# Sequence Changes in an Antibody Fv Directed at a Bacterial Pterin-4-alpha-carbinolamine Dehydratase

The target was a putative pterin-4-alpha-carbinolamine dehydratase from Bacteria.

Target sequence: MKEAFFMCAALTQSQIEEALKGLDGWSVEHAKLLKVYKLKDFKAALAFINLIGALAERLDHHPEIHNSWNRVTLRLCTHDAGGQITEKDLTLARAIQSVSLP

Starting design, an antibody Fv with heavy (HC) and light (LC) chains, each numbered sequentially as shown: VH: QVQLVQSGAEVRKPGASVTVSCKTSGYTFTDSDIVWVRQAPGQGLEWMGVILVDLGTAYFAQKFKGRVTLTRDTSTSTVFMELSSLRSDDTAIYYCAREPKIRYRGKSVWIIDFWGQGTLVTVSS VL: DIVMTQSPLSLPVTPGEAASISCRSSQSLLLTKGIYLLDWYLQKPGQSPQLLIYLVSNRHTGVPHRFSGSGSGTEFTLKISRVEAEDVGVYYCMQSLWPFTFGQGTKVEIK

All structures and binding outcomes described here were computed by structure prediction; none was measured.

## HC Y59I + HC W110D + LC Q27K + LC T32Y

The starting design served as the first current lead. It received Y59I in CDR-H2 and W110D in CDR-H3 of the HC, with Q27K and T32Y in CDR-L1 of the LC. Predicted direction of binding to the target: essentially none, and the starting design remained the lead. HC Tyr59 had hydrogen-bonded to the backbone of the target's Leu51 and lain against its Leu55 and Val99. Ile59 kept Leu55 and met Ser98, but made no hydrogen bond. HC Trp110 had covered the target's Glu57 and Arg58, whereas Asp110 formed a salt bridge with Arg58. LC Lys27 paired with the target's Glu87, though close to the like-charged Arg94, and LC Tyr32 reached Met7. The new charge pairs possibly offset the lost aromatic surface.

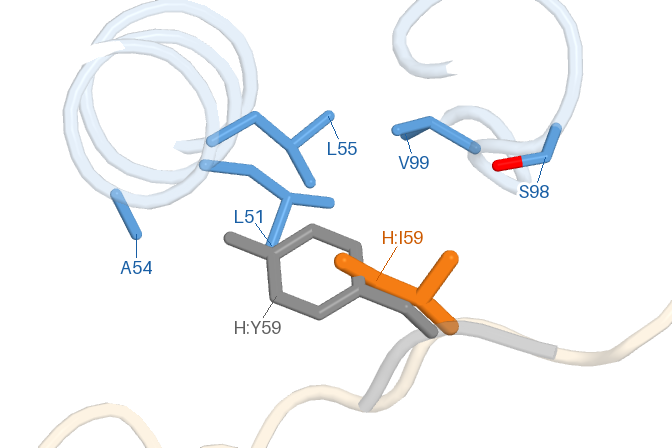
Close-up of HC Y59I, with the old side chain in gray, the new one in orange and the target's Leu51, Ala54, Leu55, Ser98 and Val99 in blue. Each close-up shows one of several predicted models, with close polar atoms joined by dashes; a bond that most other predictions lack is treated as absent in the text.

## HC D33N + HC L52F + LC Q27R + LC L30F

The next design, also built on the starting sequence, combined D33N in CDR-H1 and L52F in CDR-H2 of the HC with Q27R and L30F in CDR-L1 of the LC. Computed for this set was largely unaltered binding to the target, so the lead did not change. HC Asp33 had formed a salt bridge with the target's Arg58; the neutral Asn33 made only marginal contact there. HC Phe52 gained contact with Leu51 and Ala54, while HC Thr57 lost its contact with Leu51. LC Arg27 lay against the target's Arg94, a residue of like charge, and LC Phe30 found no lasting partner. The added aromatic surface of HC Phe52 may have compensated for the lost charge pair, but the combination does not isolate either effect.

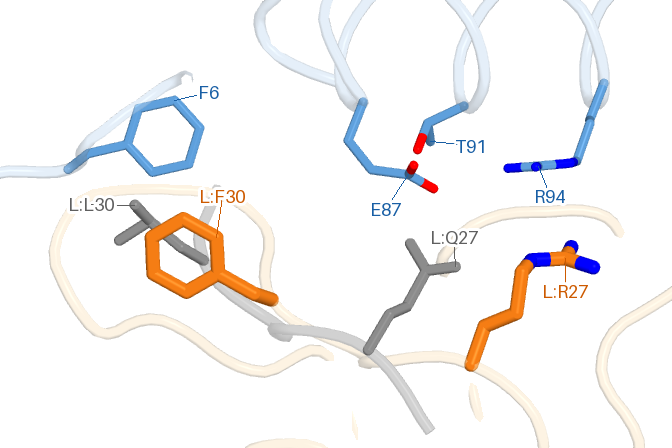
Close-up of LC L30F and LC Q27R, with the target's Phe6, Glu87, Thr91 and Arg94.

## HC T57I + HC A58S

Two neighbouring CDR-H2 positions of the HC were then changed in the starting design, T57I and A58S. Following these substitutions, the target was predicted to be bound better than by the running best, and the design became the current lead. HC Thr57 had touched the target's Leu51, and Ile57 held the same contact with a more hydrophobic side chain. HC Ser58 gained slight contact with Leu51, where Ala58 had none that lasted. A hydrogen bond from HC Lys65 to the backbone of the target's Gln97 disappeared. The gain plausibly reflected the better match between isoleucine and leucine, although A58S was not tested separately.

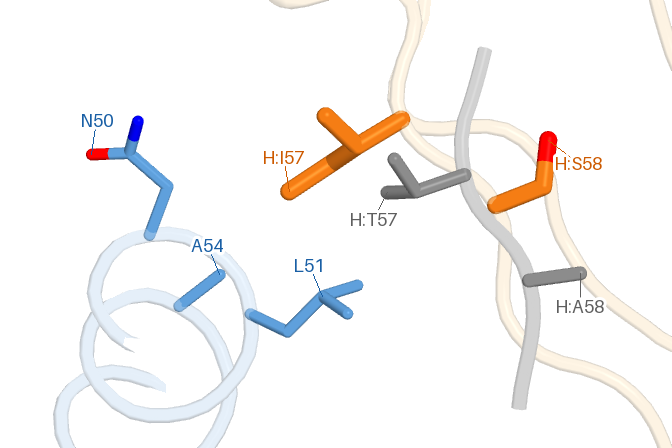
Close-up of HC T57I and HC A58S, with the target's Asn50, Leu51 and Ala54.

## HC V109K + LC W98L

The new lead was given V109K in CDR-H3 of the HC and W98L in CDR-L3 of the LC. With both adopted, the target was predicted to be held about equally tightly, and the lead was retained. LC Trp98 had contacted the target's Leu55 and Ala95 and hydrogen-bonded to Ser98; Leu98 kept only Ala95. HC Lys109 came marginally near Asp60. The modelled binder also shifted: HC Phe60 formed a backbone-to-backbone hydrogen bond with the target's Ser100, while HC Ile57 left Leu51 and LC Leu31 left Asp60. Contacts gained and lost seem to have roughly balanced.

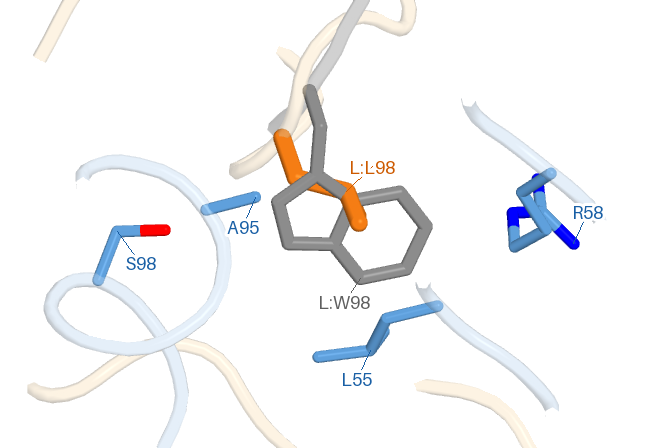
Close-up of LC W98L, with the target's Leu55, Arg58, Ala95 and Ser98.

## HC Y59K + HC E99S + LC L30I + LC L31I

Four substitutions were made in the same lead: Y59K in CDR-H2 and E99S in CDR-H3 of the HC, and L30I and L31I in CDR-L1 of the LC. In their presence, predicted binding to the target appeared severely diminished, and the design was not carried forward. The model gave no dependable placement for this variant, so its new contacts cannot be described. In the lead, HC Tyr59 lay among the target's Leu51, Leu55 and Val99, HC Glu99 formed a salt bridge with Arg58, and LC Leu31 touched Leu59 and Asp60. A charged lysine probably suited the hydrophobic surroundings of position 59 poorly, and serine could not replace the charge of Glu99.

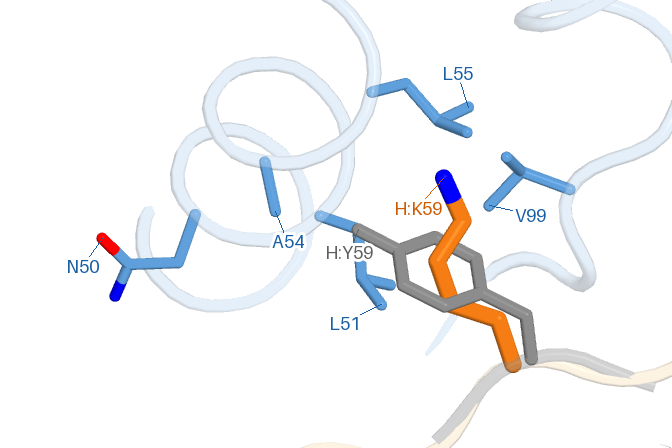
Close-up of HC Y59K, laid onto the earlier design's pose, with the target's Asn50, Leu51, Ala54, Leu55 and Val99.

## HC Y59F + LC L97W

This design paired Y59F in CDR-H2 of the HC with L97W in CDR-L3 of the LC, again on the lead with HC Ile57 and HC Ser58. With the pair, the overall complex was predicted to be more loosely bound, and the lead stood. HC Phe59 kept the target's Leu51, Leu55 and Val99 and added Ala54, but lost the tyrosine's hydrogen bond to the backbone of Leu51. LC Leu97 had rested on Thr91; Trp97 touched both Thr91 and Leu59, while LC Leu31 lost Leu59. The contacts do not show which substitution was responsible.

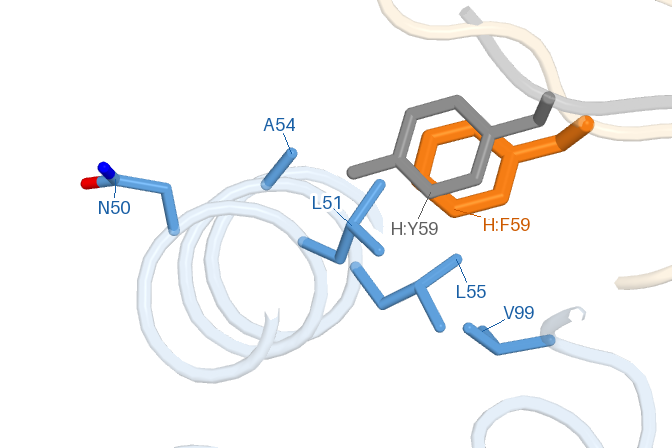
Close-up of HC Y59F, with the target's Asn50, Leu51, Ala54, Leu55 and Val99.

## HC Y59R + HC E99Y + LC T32S + LC L97T

The unchanged lead next received Y59R and E99Y in the HC and T32S and L97T in the LC. Predicted direction of binding to the target: sharply downward, and the design was set aside. Once more the computed placement was too uncertain to support any description of new contacts. The substitutions removed the tyrosine beside the target's Leu51, Leu55 and Val99, the glutamate paired with Arg58, and the leucine against Thr91. Placing arginine's positive charge in the hydrophobic setting of HC position 59 was probably unfavourable, although the other three changes may have contributed.

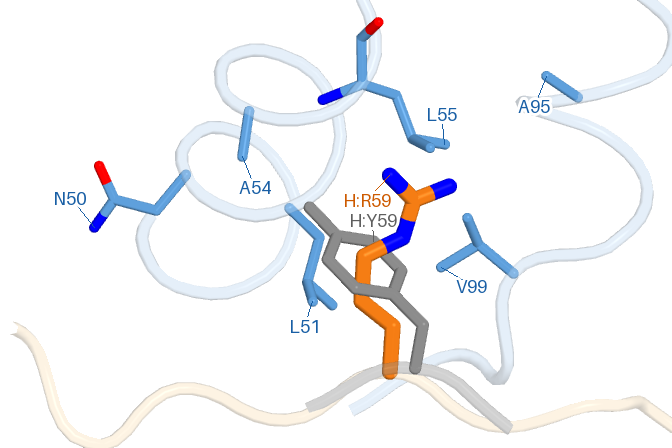
Close-up of HC Y59R, laid onto the earlier design's pose, with the target's Asn50, Leu51, Ala54, Leu55, Ala95 and Val99.

## HC L52G + HC Y59L + LC L30R + LC L97T

Here L52G and Y59L, both in CDR-H2 of the HC, were combined with L30R and L97T in the LC. Computed for this combination was weaker binding to the target, and the lead was kept. HC Leu59 still touched the target's Leu51 and Leu55, but lost Val99 and the hydrogen bond to the backbone of Leu51. HC Gly52 gave up the slight contact that Leu52 had made with Ala54 and Arg58. LC Thr97 lost Thr91 and only skimmed Leu59, whereas LC Arg30 gained Met7. The smaller side chains at three positions probably left less surface to cover the target.

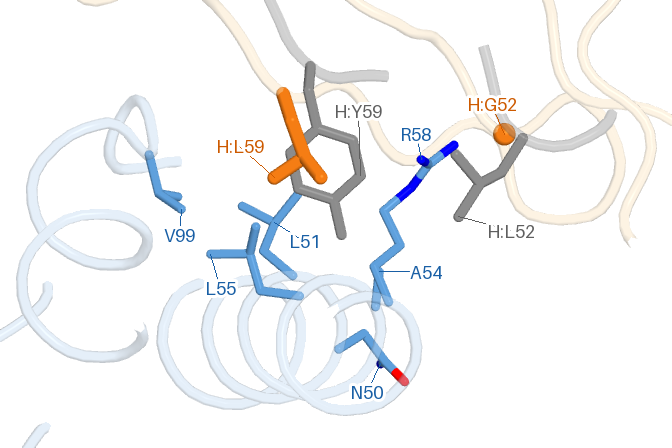
Close-up of HC Y59L and HC L52G, with the target's Asn50, Leu51, Ala54, Leu55, Arg58 and Val99.

## HC D33E + LC Q27E + LC K33F + LC L97V

The same lead was given D33E in CDR-H1 of the HC, together with Q27E and K33F in CDR-L1 and L97V in CDR-L3 of the LC. Following these changes, the target was predicted to be bound worse than by the running best, which was therefore retained. HC Glu33 kept the acidic charge of Asp33 but not its salt bridge with the target's Arg58. LC Glu27 came close to Glu87, a residue of the same charge, and LC Val97 held Thr91 only weakly. LC Phe33 gained no more than slight contact with Glu3. Like-charge repulsion at Glu87 may have contributed, but it was not isolated.

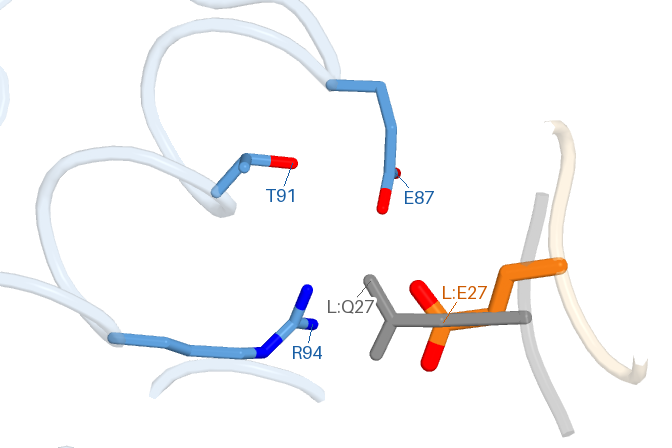
Close-up of LC Q27E, with the target's Glu87, Thr91 and Arg94.

## HC K101E + LC W98L + LC P99A + LC F100P

K101E in CDR-H3 of the HC was joined by three consecutive CDR-L3 changes in the LC: W98L, P99A and F100P. With this set adopted, the target was predicted to be held more tightly, and the design became the current lead. LC Leu98 touched the target's Arg94 and Ala95, losing Leu55 and the hydrogen bond to Ser98 made by Trp98. LC Ala99, however, formed a hydrogen bond to Ser98 through its own backbone. The modelled binder shifted, and HC Phe60 gained a backbone-to-backbone hydrogen bond with Ser100, while HC Gln62 hydrogen-bonded to the backbone of Gln97. HC Glu101 had no lasting contact, nor had LC Pro100. These new hydrogen bonds may have outweighed the contacts lost, but no single substitution can be credited.

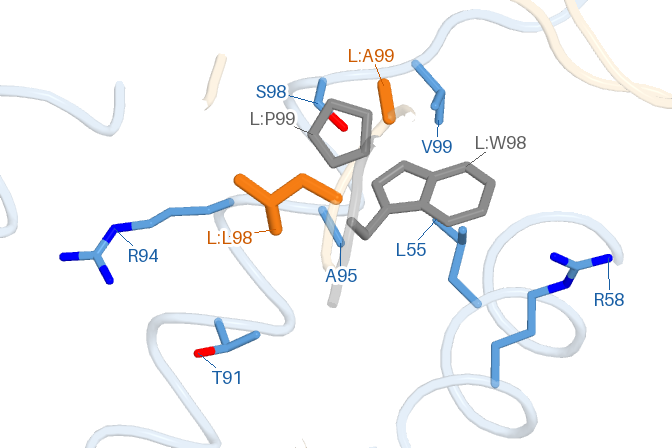
Close-up of LC W98L and LC P99A, with the target's Leu55, Arg58, Thr91, Arg94, Ala95, Ser98 and Val99.

## HC W110N + LC Q27W + LC L98W + LC A99R

The new lead then received W110N in the HC and Q27W, L98W and A99R in the LC. In the presence of these four, predicted binding to the target appeared greatly diminished, and the lead was unchanged. The variant's pose was unreliable, leaving only the replaced contacts to consider. HC Trp110 had covered the target's Glu57 and Arg58, LC Leu98 had touched Arg94 and Ala95, and LC Ala99 had contacted Ser98. Asparagine offers far less surface than tryptophan, and arginine is much larger than alanine; either change may have contributed.

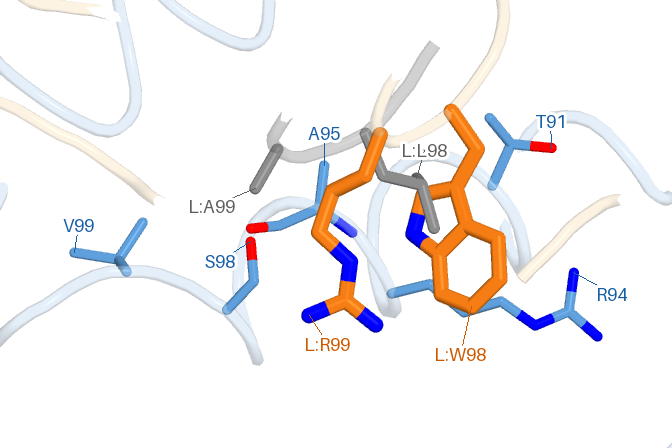
Close-up of LC L98W and LC A99R, with the target's Thr91, Arg94, Ala95, Ser98 and Val99.

## HC S58F + HC E99N + LC L30I + LC L97Y

This design changed the lead at S58F and E99N in the HC and at L30I and L97Y in the LC. With them, the overall complex was predicted to be far more loosely bound, and none was carried forward. Several contacts nevertheless grew: HC Phe58 met the target's Pro102, LC Ile30 met Glu3 and Met7, and LC Tyr97 touched Leu59 and hydrogen-bonded to Thr91. HC Asn99 kept a hydrogen bond to Arg58 but not the salt bridge of Glu99. Loss of that charge pair may have mattered, yet the listed contacts do not fully explain so large a fall.

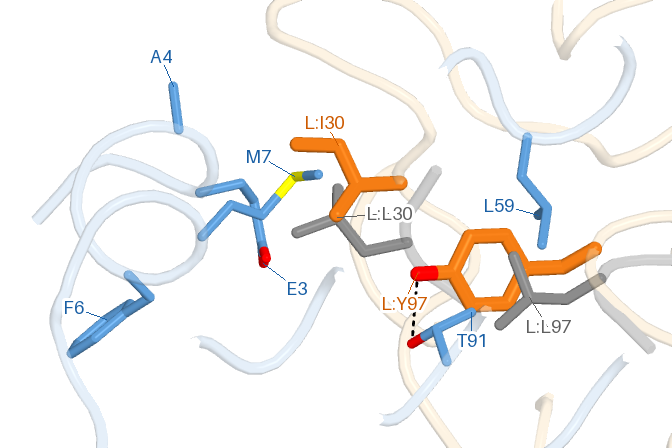
Close-up of LC L97Y and LC L30I, with the target's Glu3, Ala4, Phe6, Met7, Leu59 and Thr91.

## HC W110R + LC Q27E

Two substitutions were introduced into the lead, W110R in CDR-H3 of the HC and Q27E in CDR-L1 of the LC. Predicted direction of binding to the target: downward, so the lead persisted. HC Trp110 had lain against the target's Glu57 and Arg58. Arg110 touched only Arg58, placing two positive charges close together. LC Glu27, by contrast, formed a salt bridge with Arg94. Repulsion at Arg58 probably outweighed that new pairing.

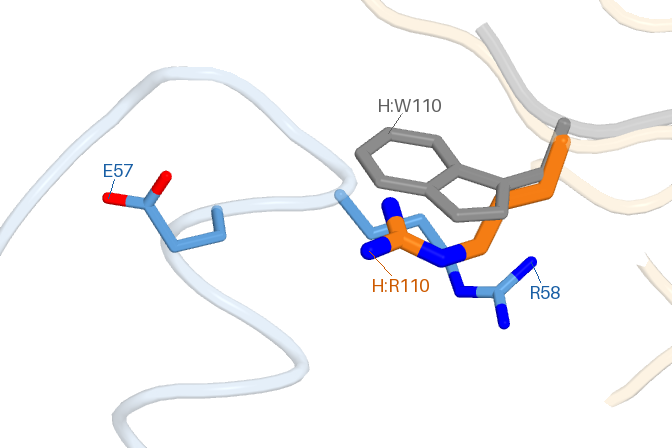
Close-up of HC W110R, with the target's Glu57 and Arg58.

## HC S58A + HC E99S + LC L30P + LC L31I

The lead was next altered by S58A and E99S in the HC and by L30P and L31I in the LC. Computed for these was weaker binding to the target, and the design was not adopted. HC Ser99 had no lasting contact where Glu99 had formed a salt bridge with the target's Arg58. LC Ile31 retained Leu59, and LC Pro30 made only slight contact with Met7. HC Ala58 stayed at the margin of the interface, while HC Ile57 regained Leu51. The missing charge pair with Arg58 is the likeliest reason, though not an isolated one.

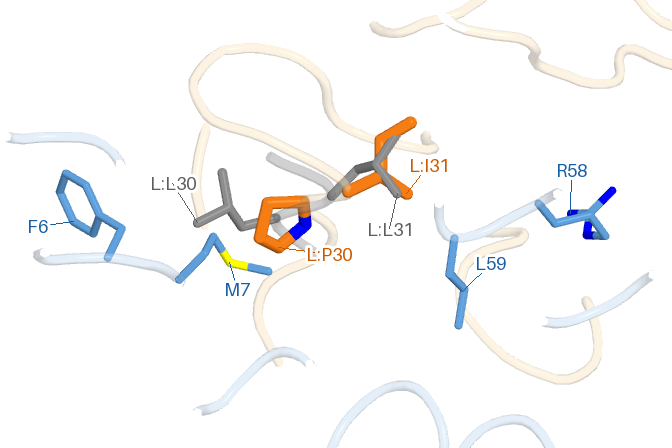
Close-up of LC L31I and LC L30P, with the target's Phe6, Met7, Arg58 and Leu59.

## HC D54N + HC V109K

D54N in CDR-H2 and V109K in CDR-H3, both in the HC, were added to the lead. Following this pair, the target was predicted to be bound better than by the running best, and the design took over as the current lead. Neither position had a lasting contact with the target before or after substitution. Elsewhere, HC Leu55 gained the target's Asn50 and HC Ile57 gained Leu51, while HC Tyr59 lost Leu51 and HC Phe60 lost Pro102. The contacts do not explain directly how the two substitutions improved the prediction.

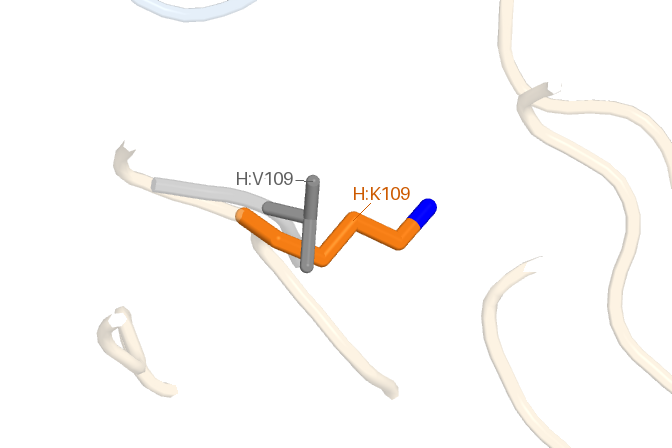
Close-up of HC V109K, with no target residue close enough to be drawn.

## HC D33N + LC L98Y

This design placed D33N in CDR-H1 of the HC and L98Y in CDR-L3 of the LC on the latest lead. With both adopted, the target was predicted to be held more weakly, and the lead remained in place. HC Asn33 lost the salt bridge with the target's Arg58, keeping only slight contact. LC Tyr98 held Arg94 and Ala95 and added Thr91. The lost charge pair may have been the cause, although D33N had earlier appeared in a combination with no clear change.

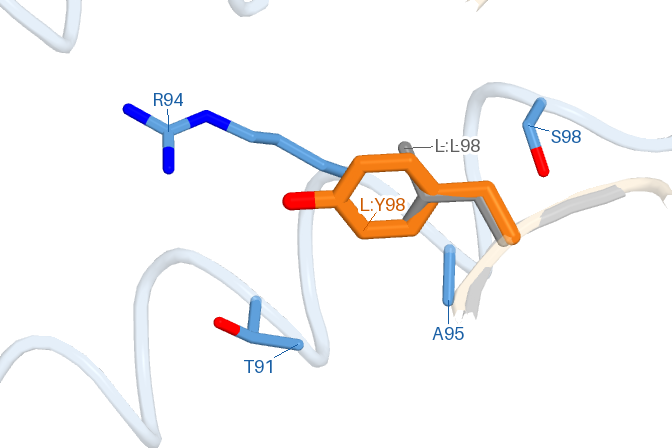
Close-up of LC L98Y, with the target's Thr91, Arg94, Ala95 and Ser98.

## HC Y59D + LC T32I

The last design combined Y59D in CDR-H2 of the HC with T32I in CDR-L1 of the LC. In their presence, predicted binding to the target appeared severely diminished, and the lead was left as it was. HC Tyr59 had lain against the target's Leu55, Val99 and Leu101. Asp59 kept only Val99 of these, although it gained hydrogen bonds to Ser100. The hydrogen bonds of HC Phe60 and HC Gln62 to the target were lost, and LC Ile32 made only slight contacts. A negative charge probably fitted this hydrophobic setting poorly.

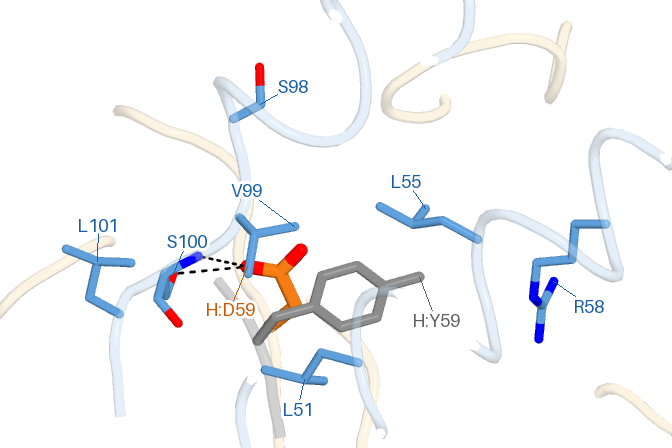
Close-up of HC Y59D, with the target's Leu51, Leu55, Arg58, Ser98, Val99, Ser100 and Leu101.

## The Final Design

The best design was therefore the one completed by HC D54N + HC V109K. It also carried HC T57I, A58S and K101E, with LC W98L, P99A and F100P, and was predicted to bind far better than the starting design.

Final design: VH: QVQLVQSGAEVRKPGASVTVSCKTSGYTFTDSDIVWVRQAPGQGLEWMGVILVNLGISYFAQKFKGRVTLTRDTSTSTVFMELSSLRSDDTAIYYCAREPEIRYRGKSKWIIDFWGQGTLVTVSS VL: DIVMTQSPLSLPVTPGEAASISCRSSQSLLLTKGIYLLDWYLQKPGQSPQLLIYLVSNRHTGVPHRFSGSGSGTEFTLKISRVEAEDVGVYYCMQSLLAPTFGQGTKVEIK

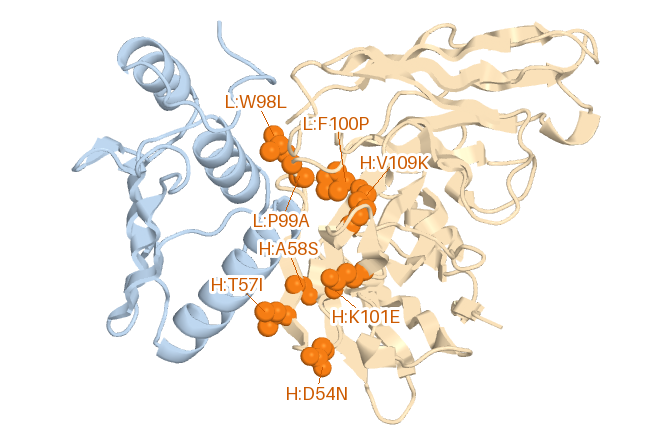
The whole final complex, with the target in pale blue, the binder in pale orange and the side chains that differ from the start as orange spheres.

## What This Target Wants from a Binder

The predictions favoured a hydrophobic centre flanked by charge pairs. At HC position 59, tyrosine suited the target's Leu55, Val99 and Leu101. Lysine, arginine and aspartate each accompanied a large predicted loss, and phenylalanine and leucine a plain one; isoleucine appeared only in a combination with no clear change. At HC position 57, isoleucine was favoured beside Leu51.

The target's Arg58 called for acidic partners. Every replacement of HC Glu99 coincided with weaker predicted binding, always alongside other changes. HC Asp33 also seemed worth keeping, though the evidence was mixed. HC Trp110 covered Arg58 well; arginine and asparagine there are best avoided, while aspartate was tolerated in one combination. HC Lys107, paired with Asp60, was never varied.

In the LC, leucine at position 97 was favoured against Thr91: tryptophan, threonine, valine and tyrosine all came with losses. Leucine at 98 and alanine at 99 suited the region of Arg94, Ala95 and Ser98 in the best design, whereas the larger replacements tried there came with losses. Glutamate at LC position 27 twice accompanied weaker predictions. Since nearly all these substitutions were tested together, each preference is a guide for further designs, not a settled rule.